Mutating a nanobody against a PepSY domain-containing protein

The target was a PepSY domain-containing protein from Lactobacillaceae: MDNVAQQEVTQREMMKIIGLFRKNGFRGEYETFDRGEVQDEYMVVLTDEKSGVKGLFKVDLGTGSIEFQHVVMD

The starting nanobody, numbered sequentially along its chain, was: QVKLQESGGGLVQPGESLTLSCAVSVRVEDIFVLGWYRQAPGKQREMVASIFSGGATLYLDSVKGRFTVSRDNTKNTVKLQMNSLKPEDTAIYYCNAVYTESSRAQQYWGQGTQVTVSS

Predicted starting complex, target first:
Amino acid sequence: MDNVAQQEVTQREMMKIIGLFRKNGFRGEYETFDRGEVQDEYMVVLTDEKSGVKGLFKVDLGTGSIEFQHVVMD
Amino acid sequence: QVKLQESGGGLVQPGESLTLSCAVSVRVEDIFVLGWYRQAPGKQREMVASIFSGGATLYLDSVKGRFTVSRDNTKNTVKLQMNSLKPEDTAIYYCNAVYTESSRAQQYWGQGTQVTVSS
């Protein structure tokens, strides 16, 4: 696979990521979607609707995993 | 200041169950995320299970279906039900809380409780 140009996260990828968060019980507003270091990895900032707190999460669509990283403070 | 106090660790045989408990000195509903981490000898600390203020949960892939994290807002506790325990689950288990105020997030850890699964 030749060098895939850096791309923004597609709408299809965003929909898959949102579905994964919902499956795990998350509700809130998605602030940013960025690509991670490797294929199928993403960095997502989600504002939890109940608490209003922004969390940074690492998502792997290949394995279907979500990992909380840290709180995002303004 | 948030204080976390773990209990329920012990020595069990493979296939058995344990329930870990974490008593929290503030209202658990005011904490953004409460979680369980573990560290085995020679390994890095890893997240095992987390429960978020909105009720969402996350699990380490290797414990999905076997472990369940829950909280009891009335008793101000967080629990980890560990079923079908395996030798690779042997570790010190730590309770962790991420407590937020308007301009900062603070992370708190318990002292740890040993879980040993031996054949």

All structures and binding outcomes described here were computed, and none was measured.

The first mutant was F52S in the nanobody's CDR2, where Phe52 lay against Phe26, Phe57 and Phe68 of the target. The calculation strongly disfavored it relative to the starting design, which remained the reference. No reliable binding arrangement emerged, probably because a small, polar serine could not fill the space among those aromatic rings.

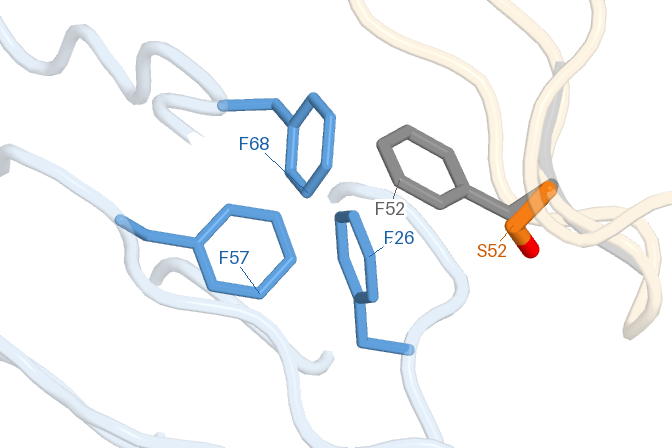
F52S laid onto the reference pose, with the old side chain in gray, the new one in orange, and target Phe26, Phe57 and Phe68 in blue. Only one of the repeated predictions is pictured each time, with dashes for its possible hydrogen bonds; the description keeps to bonds found in a majority of the models.

A105F changed a CDR3 alanine that touched the target's Val71. This mutant ranked lower and was dropped. The phenylalanine reached target Met73 as well as Val71, but the nanobody's Thr100 lost contact with Val71, so the ring may have made its gain at another residue's expense.

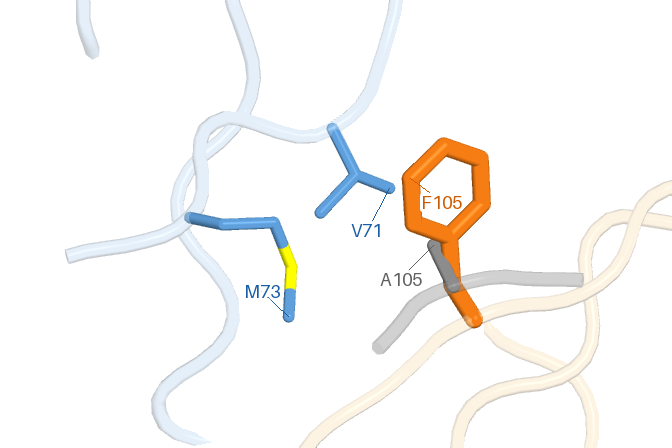
A105F with target Val71 and Met73.

In G54Y, tyrosine replaced a CDR2 glycine that only grazed target Asp48 and Lys50. The mutant was predicted to bind much more weakly and was set aside. The tyrosine merely brushed target Gly25, Arg27 and Asp48, and nanobody Thr100 again left target Val71. The added bulk found no real partner, and the loop may also have needed glycine's backbone freedom.

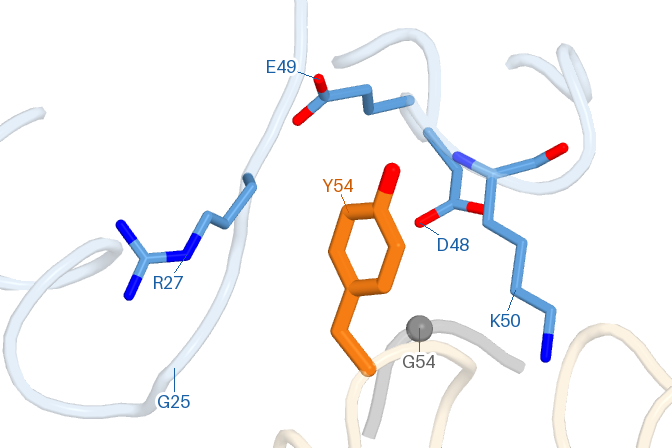
G54Y with target Gly25, Arg27, Asp48 and Lys50.

T100V altered the CDR3 threonine that rested on target Val53 and Val71. The calculation favored it, and it became the reference. Valine kept the same partners, and exchanging a hydroxyl for a methyl at almost constant shape presumably suited this nonpolar surface. Framework Arg71 of the nanobody also ceased to sit near the like charge of target Lys50, but that had happened in A105F too, without a net benefit.

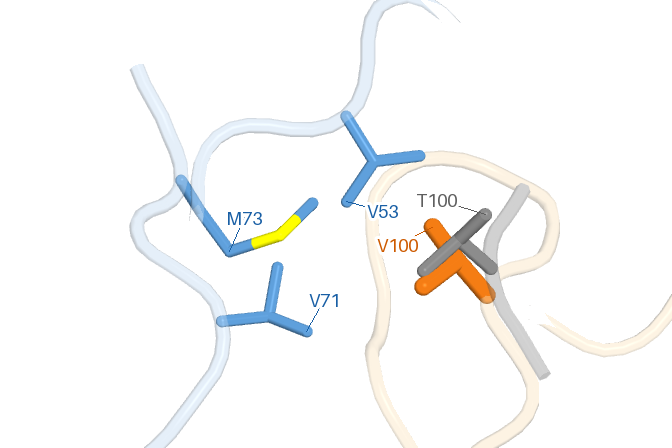
T100V with target Val53, Val71 and Met73.

F52W put a larger aromatic in place of the nanobody phenylalanine that met target Phe26, Phe57 and Phe68. By the model, this mutant was far less likely to bind, and it was discarded. It gave no dependable complex, which suggested that aromatic character was not enough and that the indole was too big or differently shaped for the site.

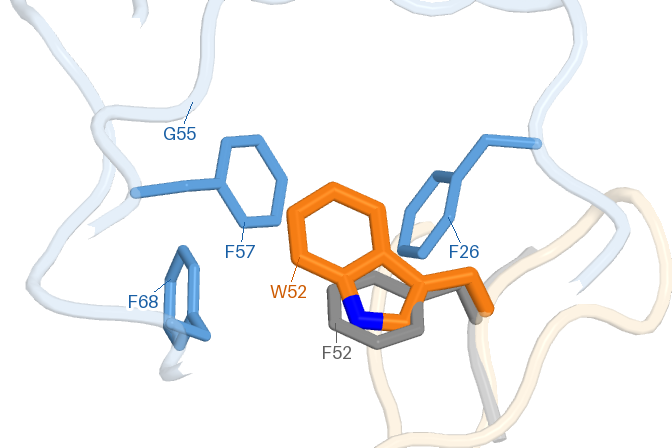
F52W with target Phe26, Phe57 and Phe68.

F52T+G54Y replaced both that same phenylalanine and the nanobody glycine at the edge of target Asp48 and Lys50. The pair ranked far below the reference and was not kept. The model could not place the nanobody with any certainty. G54Y had already been costly alone, so threonine's share of the loss could not be separated out.

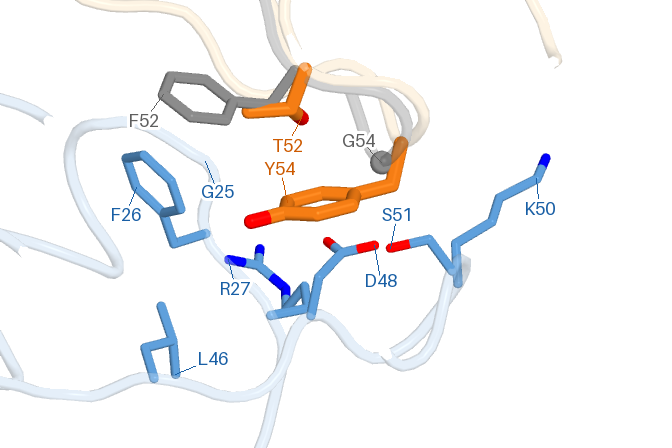
F52T+G54Y laid onto the reference pose, with target Phe26, Arg27, Asp48 and Lys50.

F32W enlarged a CDR1 phenylalanine that, in the reference, contacted target Asp48, Val53, Phe68 and Val71. It was predicted to be strongly deleterious and went no further. Tryptophan kept the valines and hydrogen-bonded to target Ser51, but no longer met Asp48 or Phe68. Elsewhere, nanobody Ser53 lost its hydrogen bond to Asp48 and nanobody Val100 left Val71, while nanobody Lys64 gained a hydrogen bond to the backbone of target Gly64. The new polar contacts apparently did not repay a poorer fit on the hydrophobic patch.

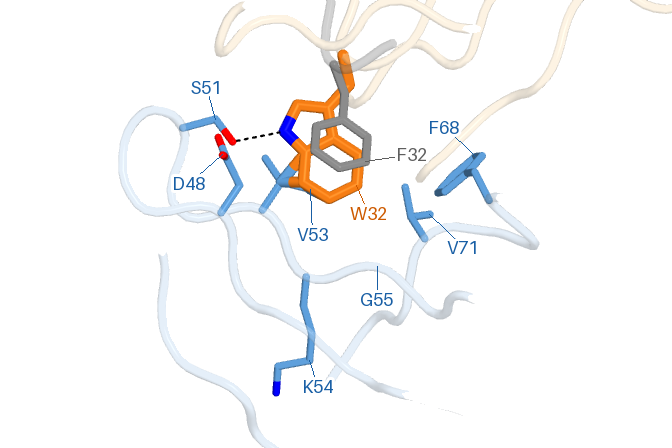
F32W with target Asp48, Ser51, Val53, Phe68 and Val71.

V100Q substituted glutamine for the nanobody valine lying on target Val53 and Val71. The mutant ranked much lower, so valine stayed. Glutamine made only glancing contact with Val53, and the backbone hydrogen bond between nanobody Thr57 and target Asn24 disappeared. A long, polar side chain seemed a poor match for this nonpolar spot.

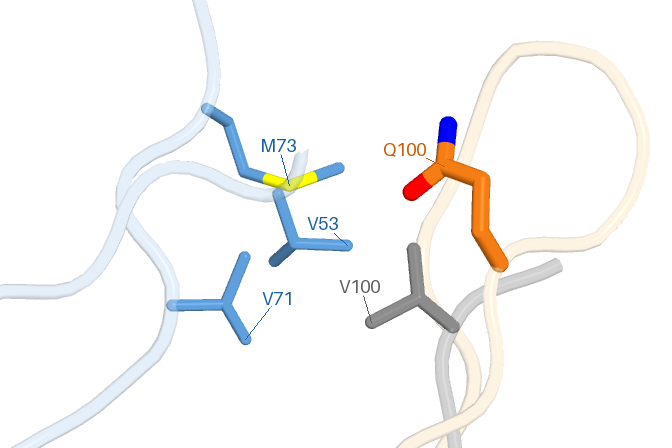
V100Q with target Val53, Val71 and Met73.

G54P introduced proline at the CDR2 glycine that skirted target Asp48 and Lys50. This replacement was disfavored and left out, although it cost less than tyrosine had. Proline settled against Asp48, while the neighboring nanobody Ser53 lost its hydrogen bond to that residue. Its rigid backbone may have held the loop in a less suitable shape.

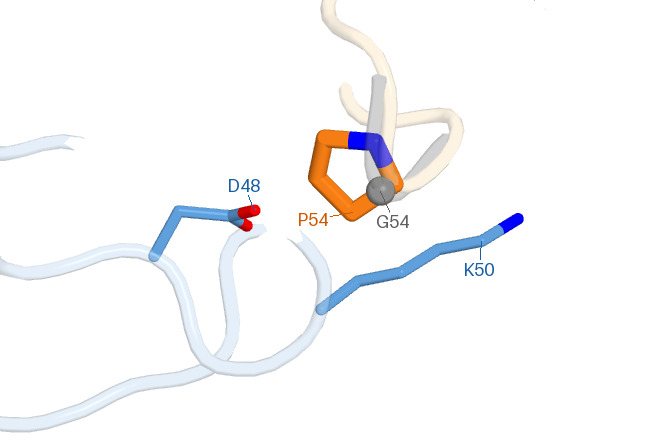
G54P with target Asp48 and Lys50.

V33L lengthened a CDR1 valine that touched target Phe68. Binding was predicted to be much weaker, and the reference was unchanged. Leucine reached target Phe57 as well as Phe68, but nanobody Phe52 traded Phe68 for target Leu46. The nanobody's Leu58 and Val100 lost target Phe26 and Val71, respectively, and its Arg71 was back near target Lys50. Leucine seemed to intrude on the space around Phe52 and unsettle the surrounding contacts.

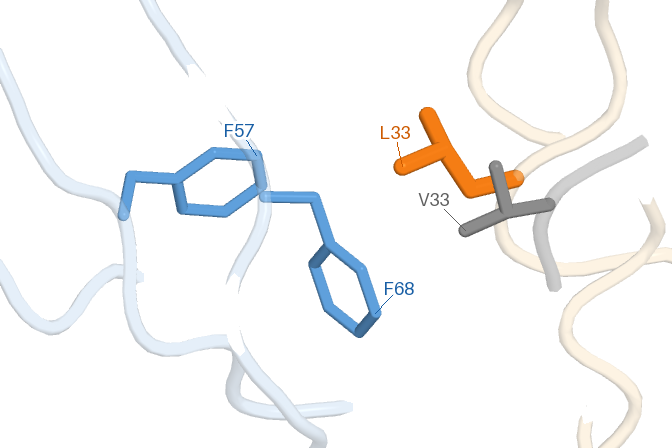
V33L with target Phe57 and Phe68.

V100L tested leucine in place of the CDR3 valine against target Val53 and Val71. The calculation disfavored it by a wide margin, and it was dropped. Leucine kept Val53 but met target Met73 instead of Val71, and nanobody Arg71 again approached target Lys50. Hydrophobicity alone was therefore insufficient, and the position appeared to prefer the compact, beta-branched shape of valine or threonine.

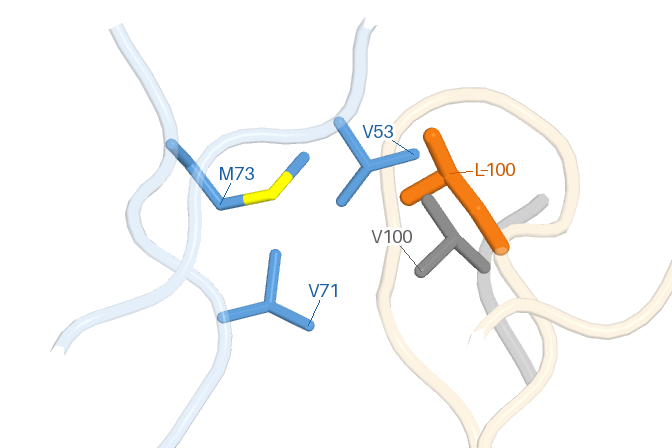
V100L with target Val53, Val71 and Met73.

V33Y placed tyrosine at the nanobody valine beside target Phe68. This mutant was predicted to bind more tightly and became the reference. Phe68 remained the partner and nothing else was gained or lost, so the contacts alone did not explain the improvement. A flat ring may have met Phe68 better without the disturbance that leucine caused.

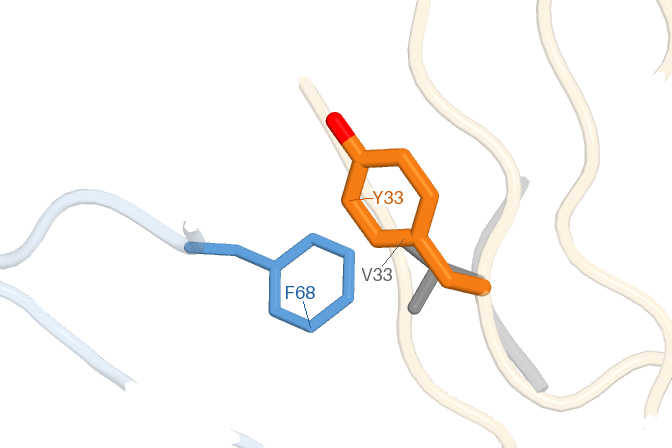
V33Y with target Phe68.

F32L removed the ring from the CDR1 residue that spanned target Asp48, Val53, Phe68 and Val71. The model judged the mutant much less likely to bind, and it was set aside. No trustworthy placement was found, perhaps because leucine could not cover the patch as a broad, flat ring did.

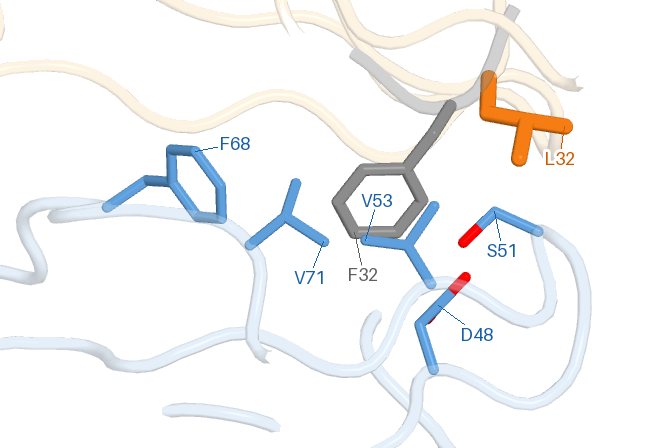
F32L with target Asp48, Val53, Phe68 and Val71.

F32Y+S53I changed that same nanobody phenylalanine together with the CDR2 serine that hydrogen-bonded to target Asp48. The pair ranked higher and was carried forward as the reference. Tyrosine retained target Val53, Phe68 and Val71, while isoleucine lay against target Ser51, and neither kept its predecessor's contact with Asp48. The serine's hydrogen bond was evidently dispensable in this setting. Neither replacement was tested alone, so the gain could be assigned only to the pair.

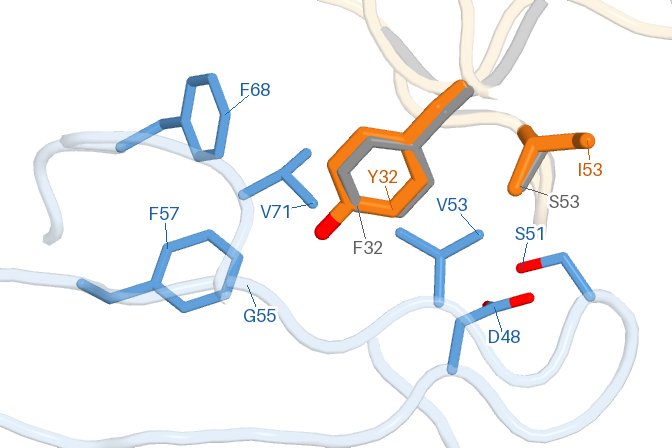
F32Y+S53I with target Asp48, Ser51, Val53, Phe68 and Val71.

F52L+A56S altered the nanobody phenylalanine among target Phe26, Phe57 and Phe68, along with the CDR2 alanine against target Gly25 and Phe26. The combination was predicted to be highly deleterious and was not adopted. The complex could not be modelled reliably. Losing the ring was a plausible cause, given the other results at position 52, but the new hydroxyl at 56 could also have contributed.

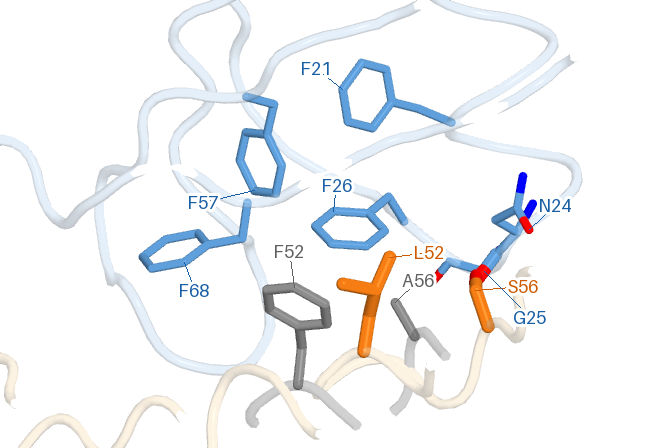
F52L+A56S with target Gly25, Phe26, Phe57 and Phe68.

L58Q put an amide on the CDR2 side chain that contacted target Asn24, Phe26 and Ile66. It fell far down the ranking, and leucine was retained. Glutamine hydrogen-bonded to Asn24 and still touched Phe26, but lost Ile66. The hydrogen bond probably could not compensate for the missing hydrophobic contact and the cost of partly burying a polar group.

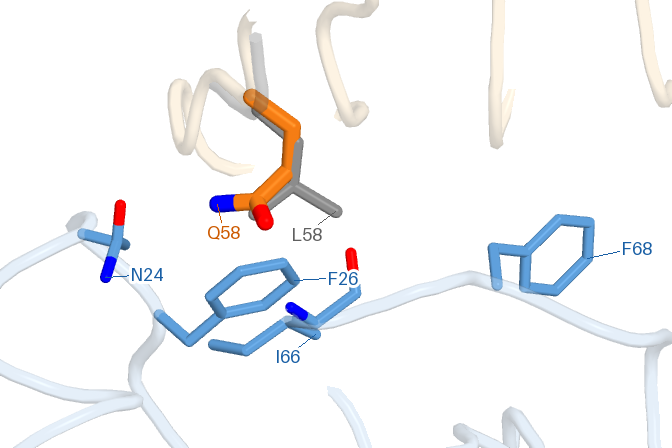
L58Q with target Asn24, Phe26 and Ile66.

Y32N exchanged the nanobody tyrosine on target Val53, Phe68 and Val71 for asparagine. The mutant was strongly disfavored by the calculation, so tyrosine stayed. Asparagine left that patch to hydrogen-bond with the backbone of target Ser51, and the whole nanobody shifted. Its Met47 now met target Glu67 and Phe68, and its Phe52 reached Ser51, while its Ala56 lost target Gly25 and its Thr57 and Leu58 lost target Asn24. The ring at 32 seemed to help hold the whole interface in register.

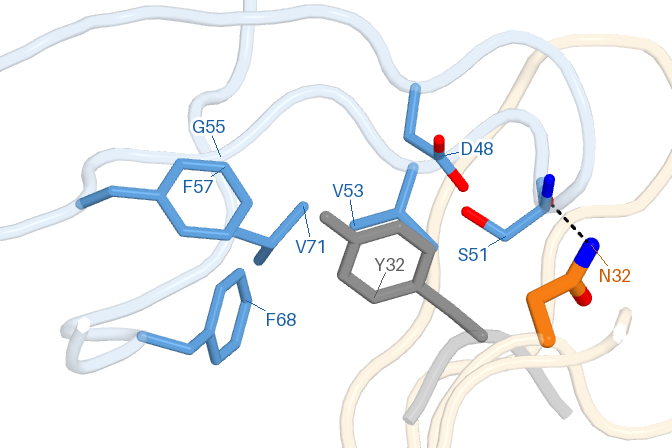
Y32N with target Ser51, Val53, Phe68 and Val71.

The best design overall carried F32Y+V33Y+S53I+T100V. It ranked far above the starting nanobody, and the model was confident of its interface.

Its sequence was: QVKLQESGGGLVQPGESLTLSCAVSVRVEDIYYLGWYRQAPGKQREMVASIFIGGATLYLDSVKGRFTVSRDNTKNTVKLQMNSLKPEDTAIYYCNAVYVESSRAQQYWGQGTQVTVSS

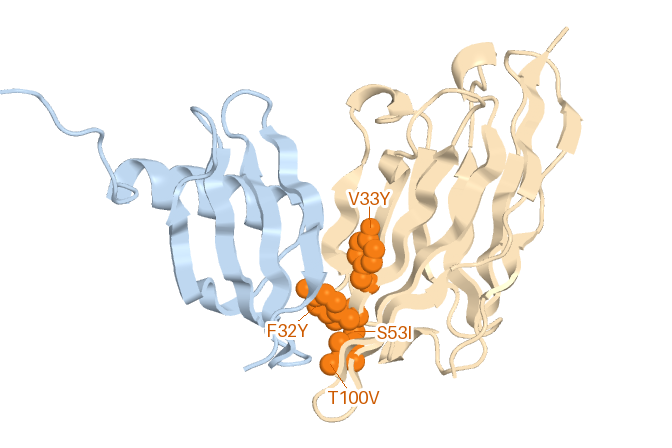
The final complex, with the target in pale blue, the nanobody in pale orange and the side chains that differ from the start as orange spheres.

On this target, the predictions favored closely fitted coverage of a hydrophobic surface running from Phe26 and Ile66, through Phe57 and Phe68, to Val53 and Val71. On the nanobody, they favored phenylalanine at 52 among the target's aromatic rings, a phenylalanine-sized ring at 32 (tyrosine, when paired with isoleucine at 53), tyrosine at 33 against target Phe68, and a compact valine at 100 against the target's valines. Leucine at 58 was preferred to a polar side chain, as were glycine at 54 and alanine at 105 to the larger residues tried. Nanobody Ala56 and the backbone hydrogen bond from nanobody Thr57 to target Asn24 completed the interface, though neither was tested alone.

By the model, the things to avoid were enlarging or removing the rings at 32 and 52, putting leucine at 33, lengthening the side chain at 100, and giving up contact with the target's hydrophobic core patch for a hydrogen bond. Reaching an extra target residue brought no predicted benefit when the neighboring nanobody residues lost their own contacts.